Designing a nanobody against a ribonuclease P protein

This site poses a problem of mixed chemistry: hydrophobic side chains on its strands lie among lysines, an arginine and a glutamate, so a binder must cover a greasy surface while accommodating the charges around it. The target is the ribonuclease P protein component of a Candidatus Parcubacteria bacterium, and the binder is a 114-residue nanobody. All structures and binding outcomes here come from computation, not measurement.

Target sequence: MEKIKRLQRKDFKEVLEKGKTINTSYLVLKYLKQNLPYFRLGILISKKVSKKATERNKIKRRIREIVRLNLPETSQKMDMVFIVIPGIKNEFSILKEKVLRIFEKLKNAE

Starting nanobody: QVQLVESGGGLVQAGGSLRLSCAASGSTSDIVLMGWYRQAPGKQRELVAAIMDTGDTLYADSVKGRFTLSRDNAKNTVYLQMNSLKPEDTAVYYCNVIGRPNYWGQGTQVTVSS

In silico complex, binder last:
């Protein structure tokens, strides 16, 4: 069973409209509980993070992998939109630390 | 820390056009997404359109094909071209920027008469 899928462009709108927000220094999470059997993940990265599309895509792939391997334990799945703030370093260990900090805050918000 | 200046609202006949603009100033380095929400009387605020500095855009289904959002990254300004306006487009339109943290404009009234 797939535990996580990509959030489609059309579905970003509801998360942006109705989602709750967790702010940290270099990552913001907007999330919305859904009655689906899996999570859905979207990632927004501006050119201010990197002018190179290849680098922005690498950050997306790394964040997706980290999220997939560290999904929070919840009874209800959710849609998640990560917003990457300029200044974040494109290093796997740093990205992992930032994602896990978000998930720690998410757990405490329940 | 971020100030949003909205302009371009007003009264227009159905089928007409308006162009909204929103300029962001101040501490704009953390802005990721800029766009417009609207709220009609007695309804919840809804996303109309949003744009990344990459040019990637999102539109509400109710406005696709009629509204066009564009962004001038050098000026941190977005423009919403609203064509073929309908009475159901009547609302207060709020500029919104998403980053750390989120900022909202004070709103501009758009009224479309039949």
């Amino acid at each position: 069973m797939e535990k996580i899928k990509r959030l489609q462009r059309k579905d970003f709108k509801e998360v942006l409209e109705k989602g709750k927000t967790i702010n940290t220094s270099y990552l913001v999470l907007k999330y919305l509980k859904q009655n689906l059997p899996y999570f859905r993940l979207g990632i927004l990265i501006s050119k201010k993070v990197s002018k190179k599309a290849t680098e922005r895509n690498k950050i997306k792939r790394r964040i997706r992998e980290i999220v997939r391997l560290n999904l929070p334990e919840t009874s209800q799945k959710m849609d998640m939109v990560f917003i990457v703030i300029p200044g974040i370093k494109n290093e796997f260990s740093i990205l992992k630390e930032k994602v896990l900090r978000i998930f720690e805050k998410l757990k405490n918000a329940e | 820390q971020v100030q949003l200046v909205e302009s371009g609202g007003g009264l227009v006949q159905a089928g007409g056009s308006l162009r909204l603009s929103c300029a962001a100033s101040g501490s704009t380095s953390d802005i990721v997404l800029m766009g417009w929400y609207r709220q009609a009387p007695g309804k919840q605020r809804e996303l109309v359109a949003a744009i990344m500095d990459t040019g990637d855009t999102l539109y509400a289904d109710s406005v696709k094909g009629r509204f066009t959002l564009s962004r001038d990254n050098a000026k941190n300004t977005v423009y919403l071209q609203m064509n073929s306006l309908k009475p159901e487009d009547t609302a207060v339109y709020y500029c919104n920027v998403i980053g750390r943290p989120n900022y909202w404009g004070q709103g501009t009234q758009v009224t479309v008469s039949s």

Numbering is sequential along each chain and follows no antibody scheme. Each trial mutates the baseline, meaning the best design so far, and is compared with it.

The first trial, p.Arg100Ser, is predicted to be a large setback. In the starting design, Arg100 of CDR3 hydrogen-bonds to the backbone of target Ser25 and rests against that residue and Ile85. With serine, the nanobody cannot be placed reliably, perhaps because so short a side chain lacks arginine's reach.

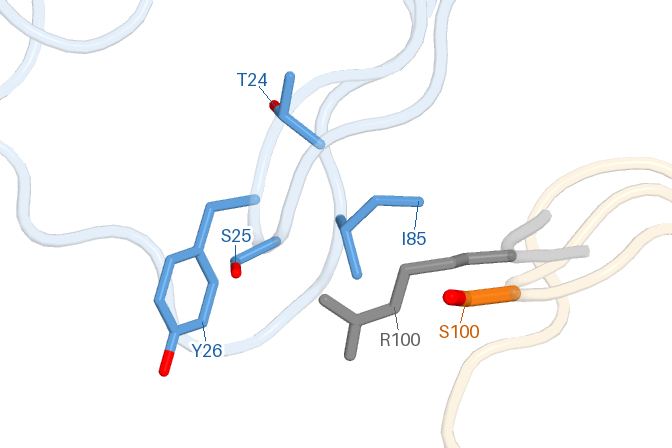
The p.Arg100Ser variant is laid onto the earlier pose, with the old side chain gray, the new one orange, and target Thr24, Ser25, Tyr26 and Ile85 blue. Each close-up shows one of several predicted models, with close polar atoms joined by dashes; the text counts only contacts that most of the models share.

Our model suggests that p.Ser29Tyr/p.Leu33Ile enhances recognition of the target. In CDR1, Ser29 only grazes target Lys48 and Pro86, whereas tyrosine lies against both and takes over from binder Thr28 in making a backbone hydrogen bond to Lys48. Binder residue 33 shifts from target Leu16 to Ile83, and binder Val32 and Asp53 gain interactions with target Ser46, although some packing is lost in CDR2. An aromatic ring suits proline and the hydrocarbon stem of lysine, but the credit cannot be divided between the mutations. Both enter the baseline.

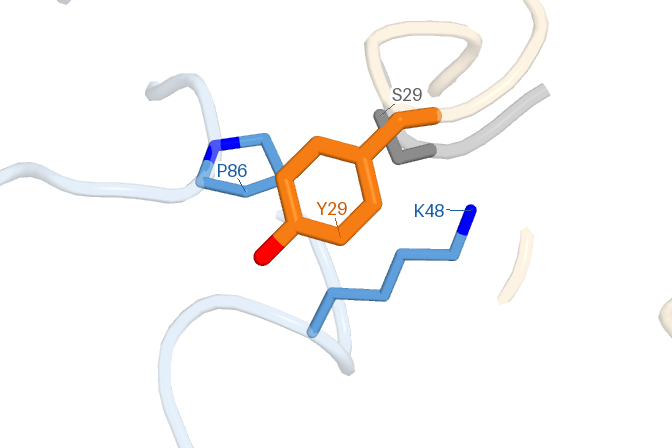
The p.Ser29Tyr mutation is shown beside target Lys48 and Pro86.

It would seem that p.Arg100Pro leaves predicted affinity far lower. In this baseline, binder Arg100 merely brushes target Asn23, yet the proline variant finds no convincing position. That faint contact does not explain the loss, though proline may distort CDR3 by restricting its backbone.

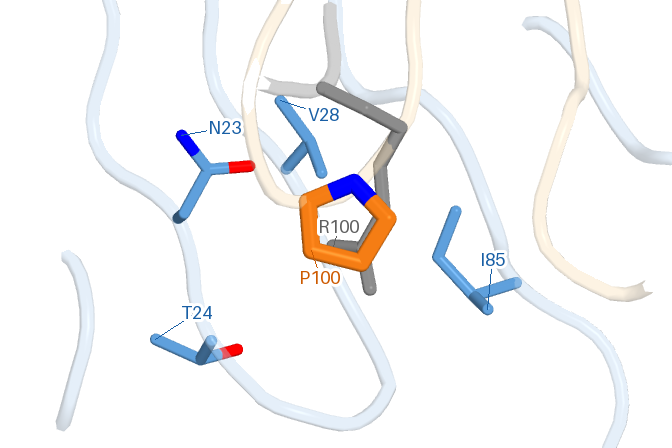
The p.Arg100Pro variant is overlaid on the earlier pose, near target Asn23, Thr24, Val28 and Ile85.

For p.Asn102Glu, the predicted outcome is a gain of affinity. Asn102 in CDR3 has no steady partner, while glutamate forms a salt bridge with Lys30 on a target strand. The added length and negative charge probably account for the benefit. Binder Val32 also picks up target Ile85, while binder Leu47 and Ile98 give up contacts. Glu102 is carried forward in the baseline.

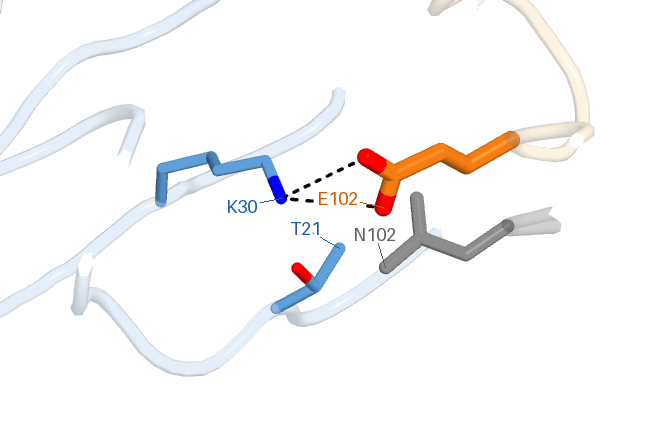
The p.Asn102Glu mutation is shown with target Thr21 and Lys30.

According to the structural model, p.Met52Phe greatly decreases binding. Met52 in CDR2 nestles against target Leu44 and Ile45, but phenylalanine keeps only Leu44, and neighbouring binder Asp53 loses its packing against target Lys47. A new salt bridge from binder Asp61 to target Lys13 does not compensate. Flexible methionine seems to fit where a rigid ring cannot.

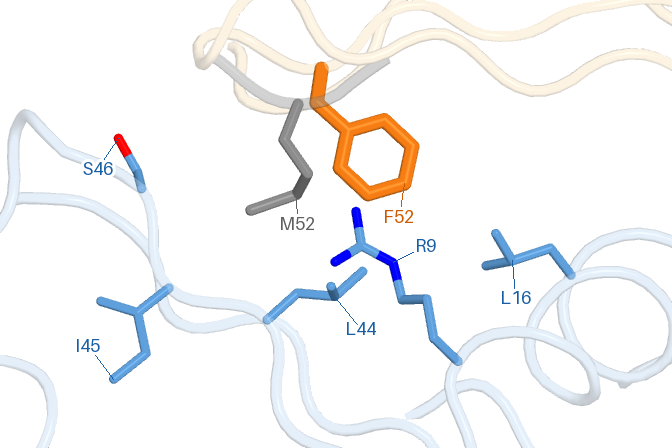
The p.Met52Phe mutation is shown among target Arg9, Leu16, Leu44, Ile45 and Ser46.

The p.Asp53Lys variant is expected to be much less able to bind. Asp53 in CDR2 sits against target Ser46 and Lys47, hydrogen-bonding to the serine and to the lysine's backbone. The variant yields no dependable complex, plausibly because it removes a hydrogen-bond acceptor and brings positive charge near target Lys47 and Lys48.

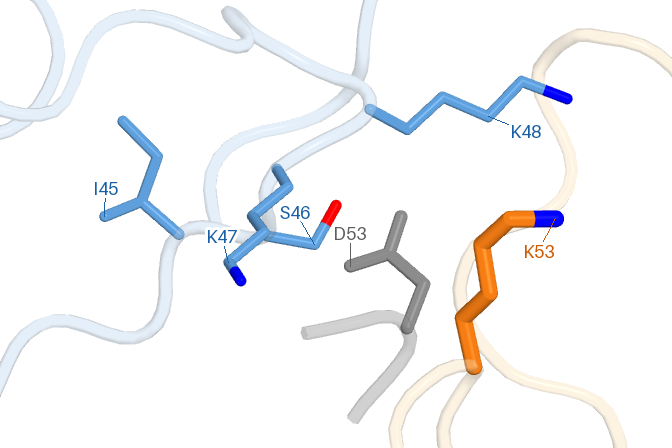
The p.Asp53Lys mutation is shown alongside target Ile45, Ser46, Lys47 and Lys48.

The pair p.Ile33Tyr/p.Gly99Asn amounts to a large computed setback. In the baseline, binder Ile33 meets target Ile83, and Gly99 of CDR3 skims target Asn23, Val28 and Ile85. With both enlarged, the binding arrangement becomes uncertain. Crowding against the strands is a reasonable guess, but neither mutation can be blamed individually.

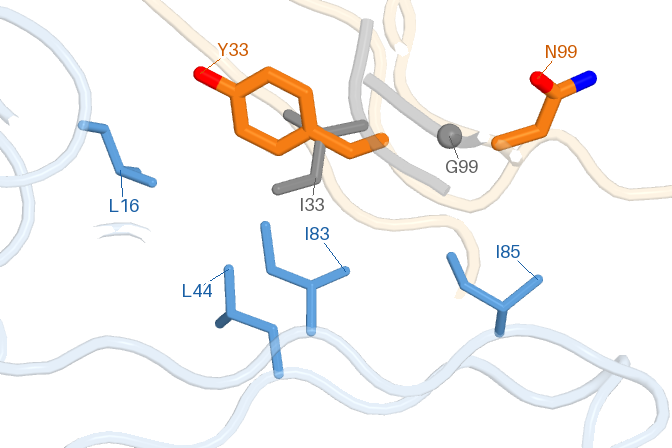
The p.Ile33Tyr/p.Gly99Asn pair is shown with target Leu16, Leu44, Ile83 and Ile85.

Our model suggests that p.Glu102Thr hinders recognition. The salt bridge to target Lys30 gives way to a glancing contact, and binder Val32 loses target Ile85. Binder Ile98 now leans on that lysine without making up the difference. Since both asparagine and threonine fare worse than glutamate, the charge pairing probably matters.

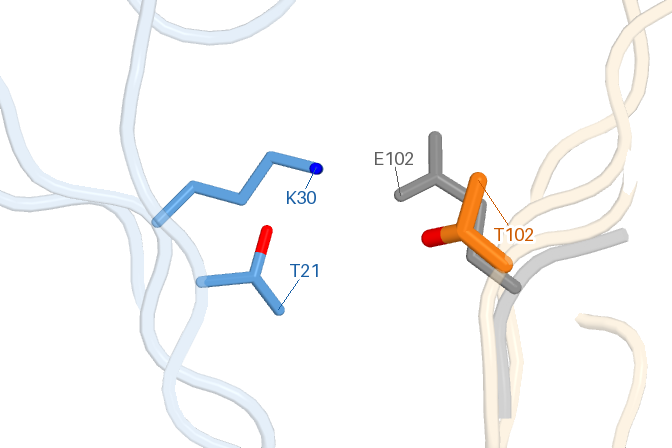
The p.Glu102Thr mutation is shown near target Thr21 and Lys30.

It would seem that p.Thr57Arg leaves modelled affinity lower. This CDR2 position hydrogen-bonds to target Arg9 through its backbone with either side chain, so the contacts do not explain the result. Repulsion between the arginines is one possibility.

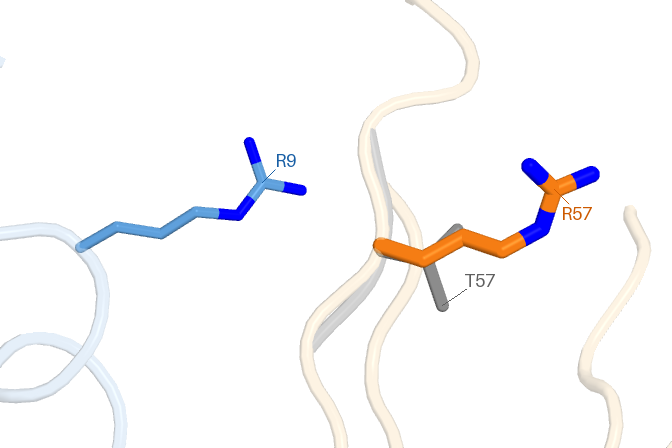
The p.Thr57Arg mutation is shown next to target Arg9.

For p.Val32Trp, the prediction is a large loss of affinity. Val32 in CDR1 fits against target Ser46, Ile83 and Ile85, and with tryptophan no trustworthy placement emerges. The indole is probably too large for this space, however well it might otherwise suit the isoleucines.

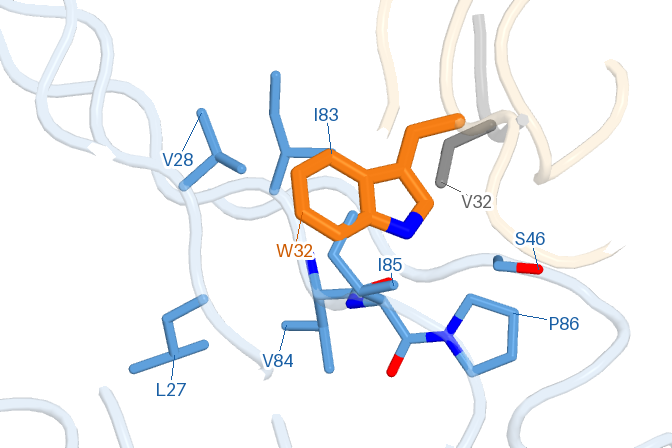
The p.Val32Trp variant is laid onto the earlier pose, among target residues including Ser46, Ile83 and Ile85.

According to the structural model, p.Gly99Tyr decreases binding. Where glycine hardly reaches the target, tyrosine covers its Val28, Ile83 and Ile85. However, amid other gains and losses, binder Ile33 loses target Ile83, and framework Tyr37 loses its hydrogen bond to the backbone of target Leu16. The ring appears to win its contacts by disturbing the surrounding fit.

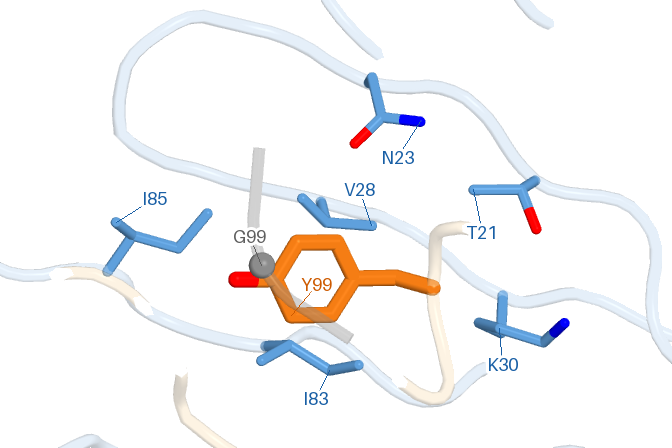
The p.Gly99Tyr mutation is shown with the old binder laid onto the new pose, near target residues including Val28, Ile83 and Ile85.

The p.Asp30Val variant is predicted to be far less able to bind. Asp30 in CDR1 rests on target Ile85, whereas valine meets Pro86 instead. Adjacent binder Tyr29 loses its hold on target Lys48 and Pro86, including the backbone hydrogen bond. This suggests that aspartate helps position the loop.

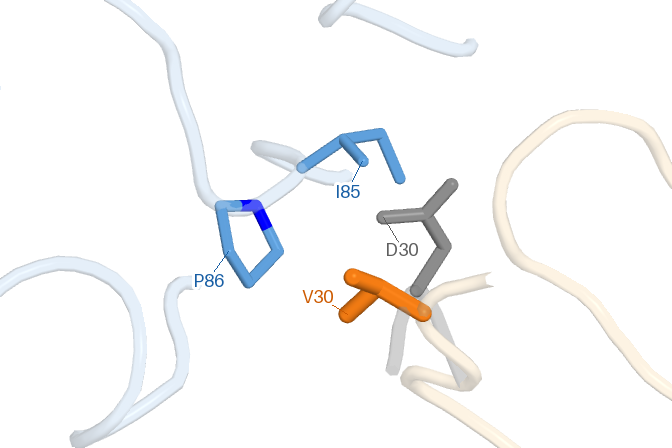
The p.Asp30Val mutation is shown beside target Ile85 and Pro86.

The computed verdict on p.Tyr29Leu/p.Gly99Asp is a severe setback. Binder Leu29 retains the backbone bond to target Lys48 but lacks the ring's packing against Lys48 and Pro86. Binder Asp99 contacts target Ile83, while binder Asp30 and Val32 both let go of target Ile85. Lost packing and a charge against a hydrophobic surface could each contribute.

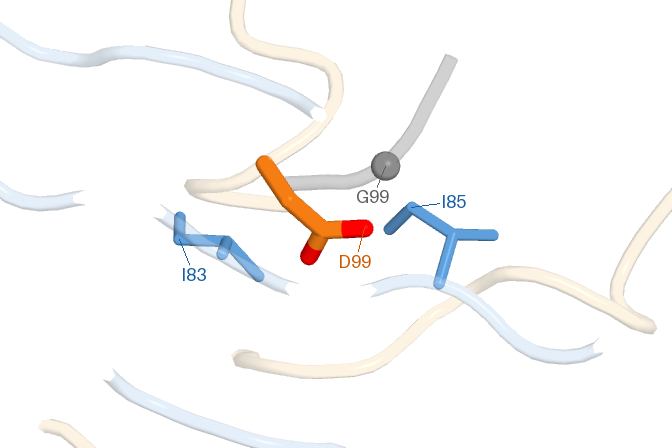
The p.Gly99Asp mutation is shown with target Ile83 and Ile85, the old binder laid onto the new pose.

Our model suggests that p.Ile98Trp strongly hinders recognition. Ile98 in CDR3 makes only light contact with target Leu16, Lys30 and Ile83. Tryptophan presses against Lys30 and Ile83, and binder Ile33 gains target Leu44, but binder Val32 loses target Ile85. The bulk may displace CDR1, although the contacts hardly explain so large a drop.

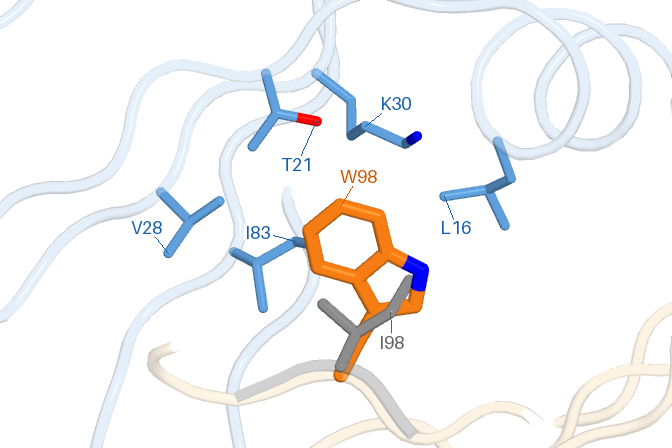
The p.Ile98Trp mutation is shown among target Leu16, Thr21, Val28, Lys30 and Ile83.

It would seem that p.Ile33Arg leaves computed affinity much lower. Binder Ile33 offers target Ile83 a compact hydrophobic partner, and with arginine there is no well-defined complex. Burying a long, positive side chain here, near target Lys30, is likely to be costly.

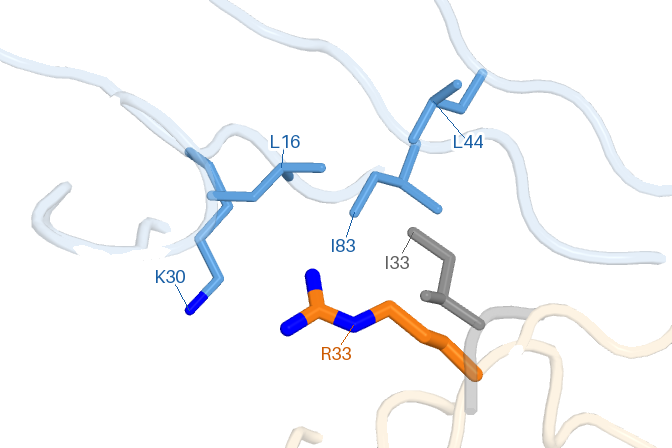
The p.Ile33Arg mutation is shown with target Leu16, Lys30, Leu44 and Ile83.

For p.Val32Phe/p.Arg100Thr, the predicted outcome is a steep loss of affinity. In the current baseline, binder Val32 is tucked against target Ser46, Ile83 and Ile85, while binder Arg100 bonds to the backbone of target Ser25 and lies along Ser25 and Tyr26. The variant cannot be positioned with any assurance. Either mutation might suffice, given the earlier results of enlarging Val32 and replacing Arg100.

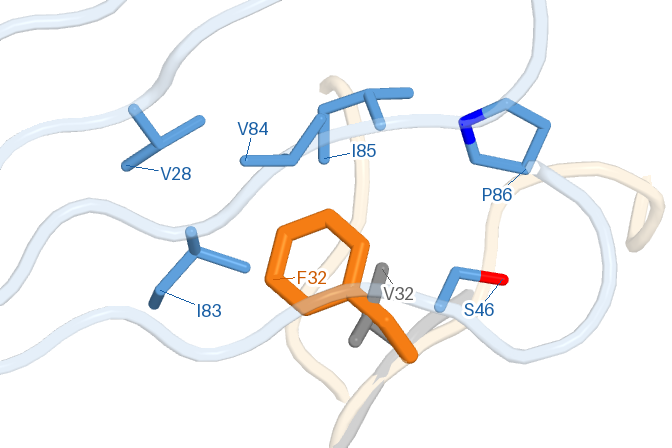
The p.Val32Phe mutation is shown with the variant overlaid on the earlier pose, near target residues including Ser46, Ile83 and Ile85.

According to the structural model, p.Asp30Glu/p.Asp53Asn sharply decreases binding. The baseline has binder Asp30 against target Ile85 and binder Asp53 bonded to target Ser46 and Lys47, but the variant's placement is too doubtful to assign contacts. Both changes look conservative, yet extra length at position 30, lost charge at position 53, or the combination seems poorly tolerated.

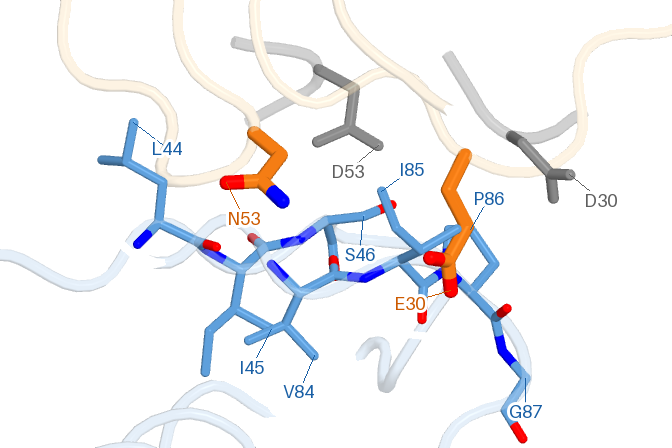
The p.Asp30Glu/p.Asp53Asn variant is laid onto the earlier pose, beside target residues including Ile45, Ser46, Ile85 and Pro86.

The p.Asp30Val/p.Arg100Leu variant is expected to be far less able to bind. It replaces the binder's partners for target Ile85 and for target Ser25 and Tyr26, and no credible binding geometry results. Valine at position 30 is already damaging alone, so leucine's share is unknown, though its side chain cannot hydrogen-bond as arginine's can.

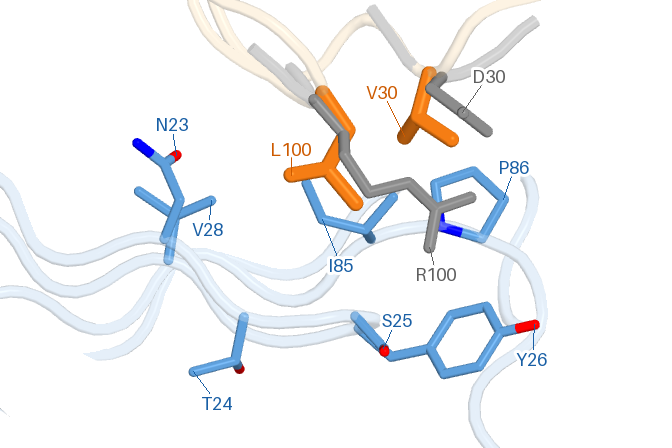
The p.Asp30Val/p.Arg100Leu variant is overlaid on the earlier pose, with target residues including Ser25, Tyr26, Ile85 and Pro86.

The best design overall is the baseline set in the fourth trial, carrying p.Ser29Tyr/p.Leu33Ile/p.Asn102Glu. Its interface is modelled with confidence, and it is predicted to be a far better binder than the starting nanobody.

Final nanobody: QVQLVESGGGLVQAGGSLRLSCAASGSTYDIVIMGWYRQAPGKQRELVAAIMDTGDTLYADSVKGRFTLSRDNAKNTVYLQMNSLKPEDTAVYYCNVIGRPEYWGQGTQVTVSS

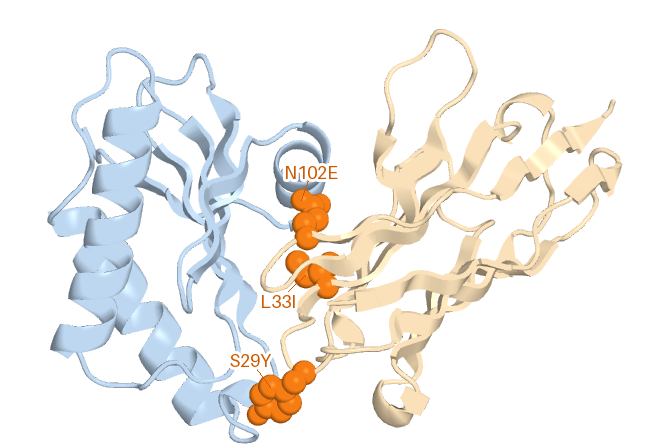
The whole final complex is shown with the target pale blue, the binder pale orange, and side chains that differ from the start as orange spheres.

For this target, the predictions favor compact hydrophobic side chains at binder positions 32 and 33, over the patch formed by target Ile83 and Ile85, and a flexible methionine at 52 against target Leu44 and Ile45. They also favor a tyrosine at 29 against target Lys48 and Pro86, although its benefit is seen only together with binder Ile33. Among the binder's polar residues, they prefer Asp30 within CDR1, Asp53 bonding to target Ser46 and Lys47, Arg100 reaching target Ser25, and Glu102 pairing with target Lys30. Framework Tyr37 and Leu47 contact target Leu16 and Glu17 respectively, but are untested.

The changes to avoid, on these predictions, are bulky aromatics at binder positions 32, 52, 98 and 99, positive charge at 33, 53 and 57, and replacement of Asp30 or Arg100. A larger side chain can make new contacts and still give a poorer design, so each gain has to be weighed against what the rest of the interface gives up.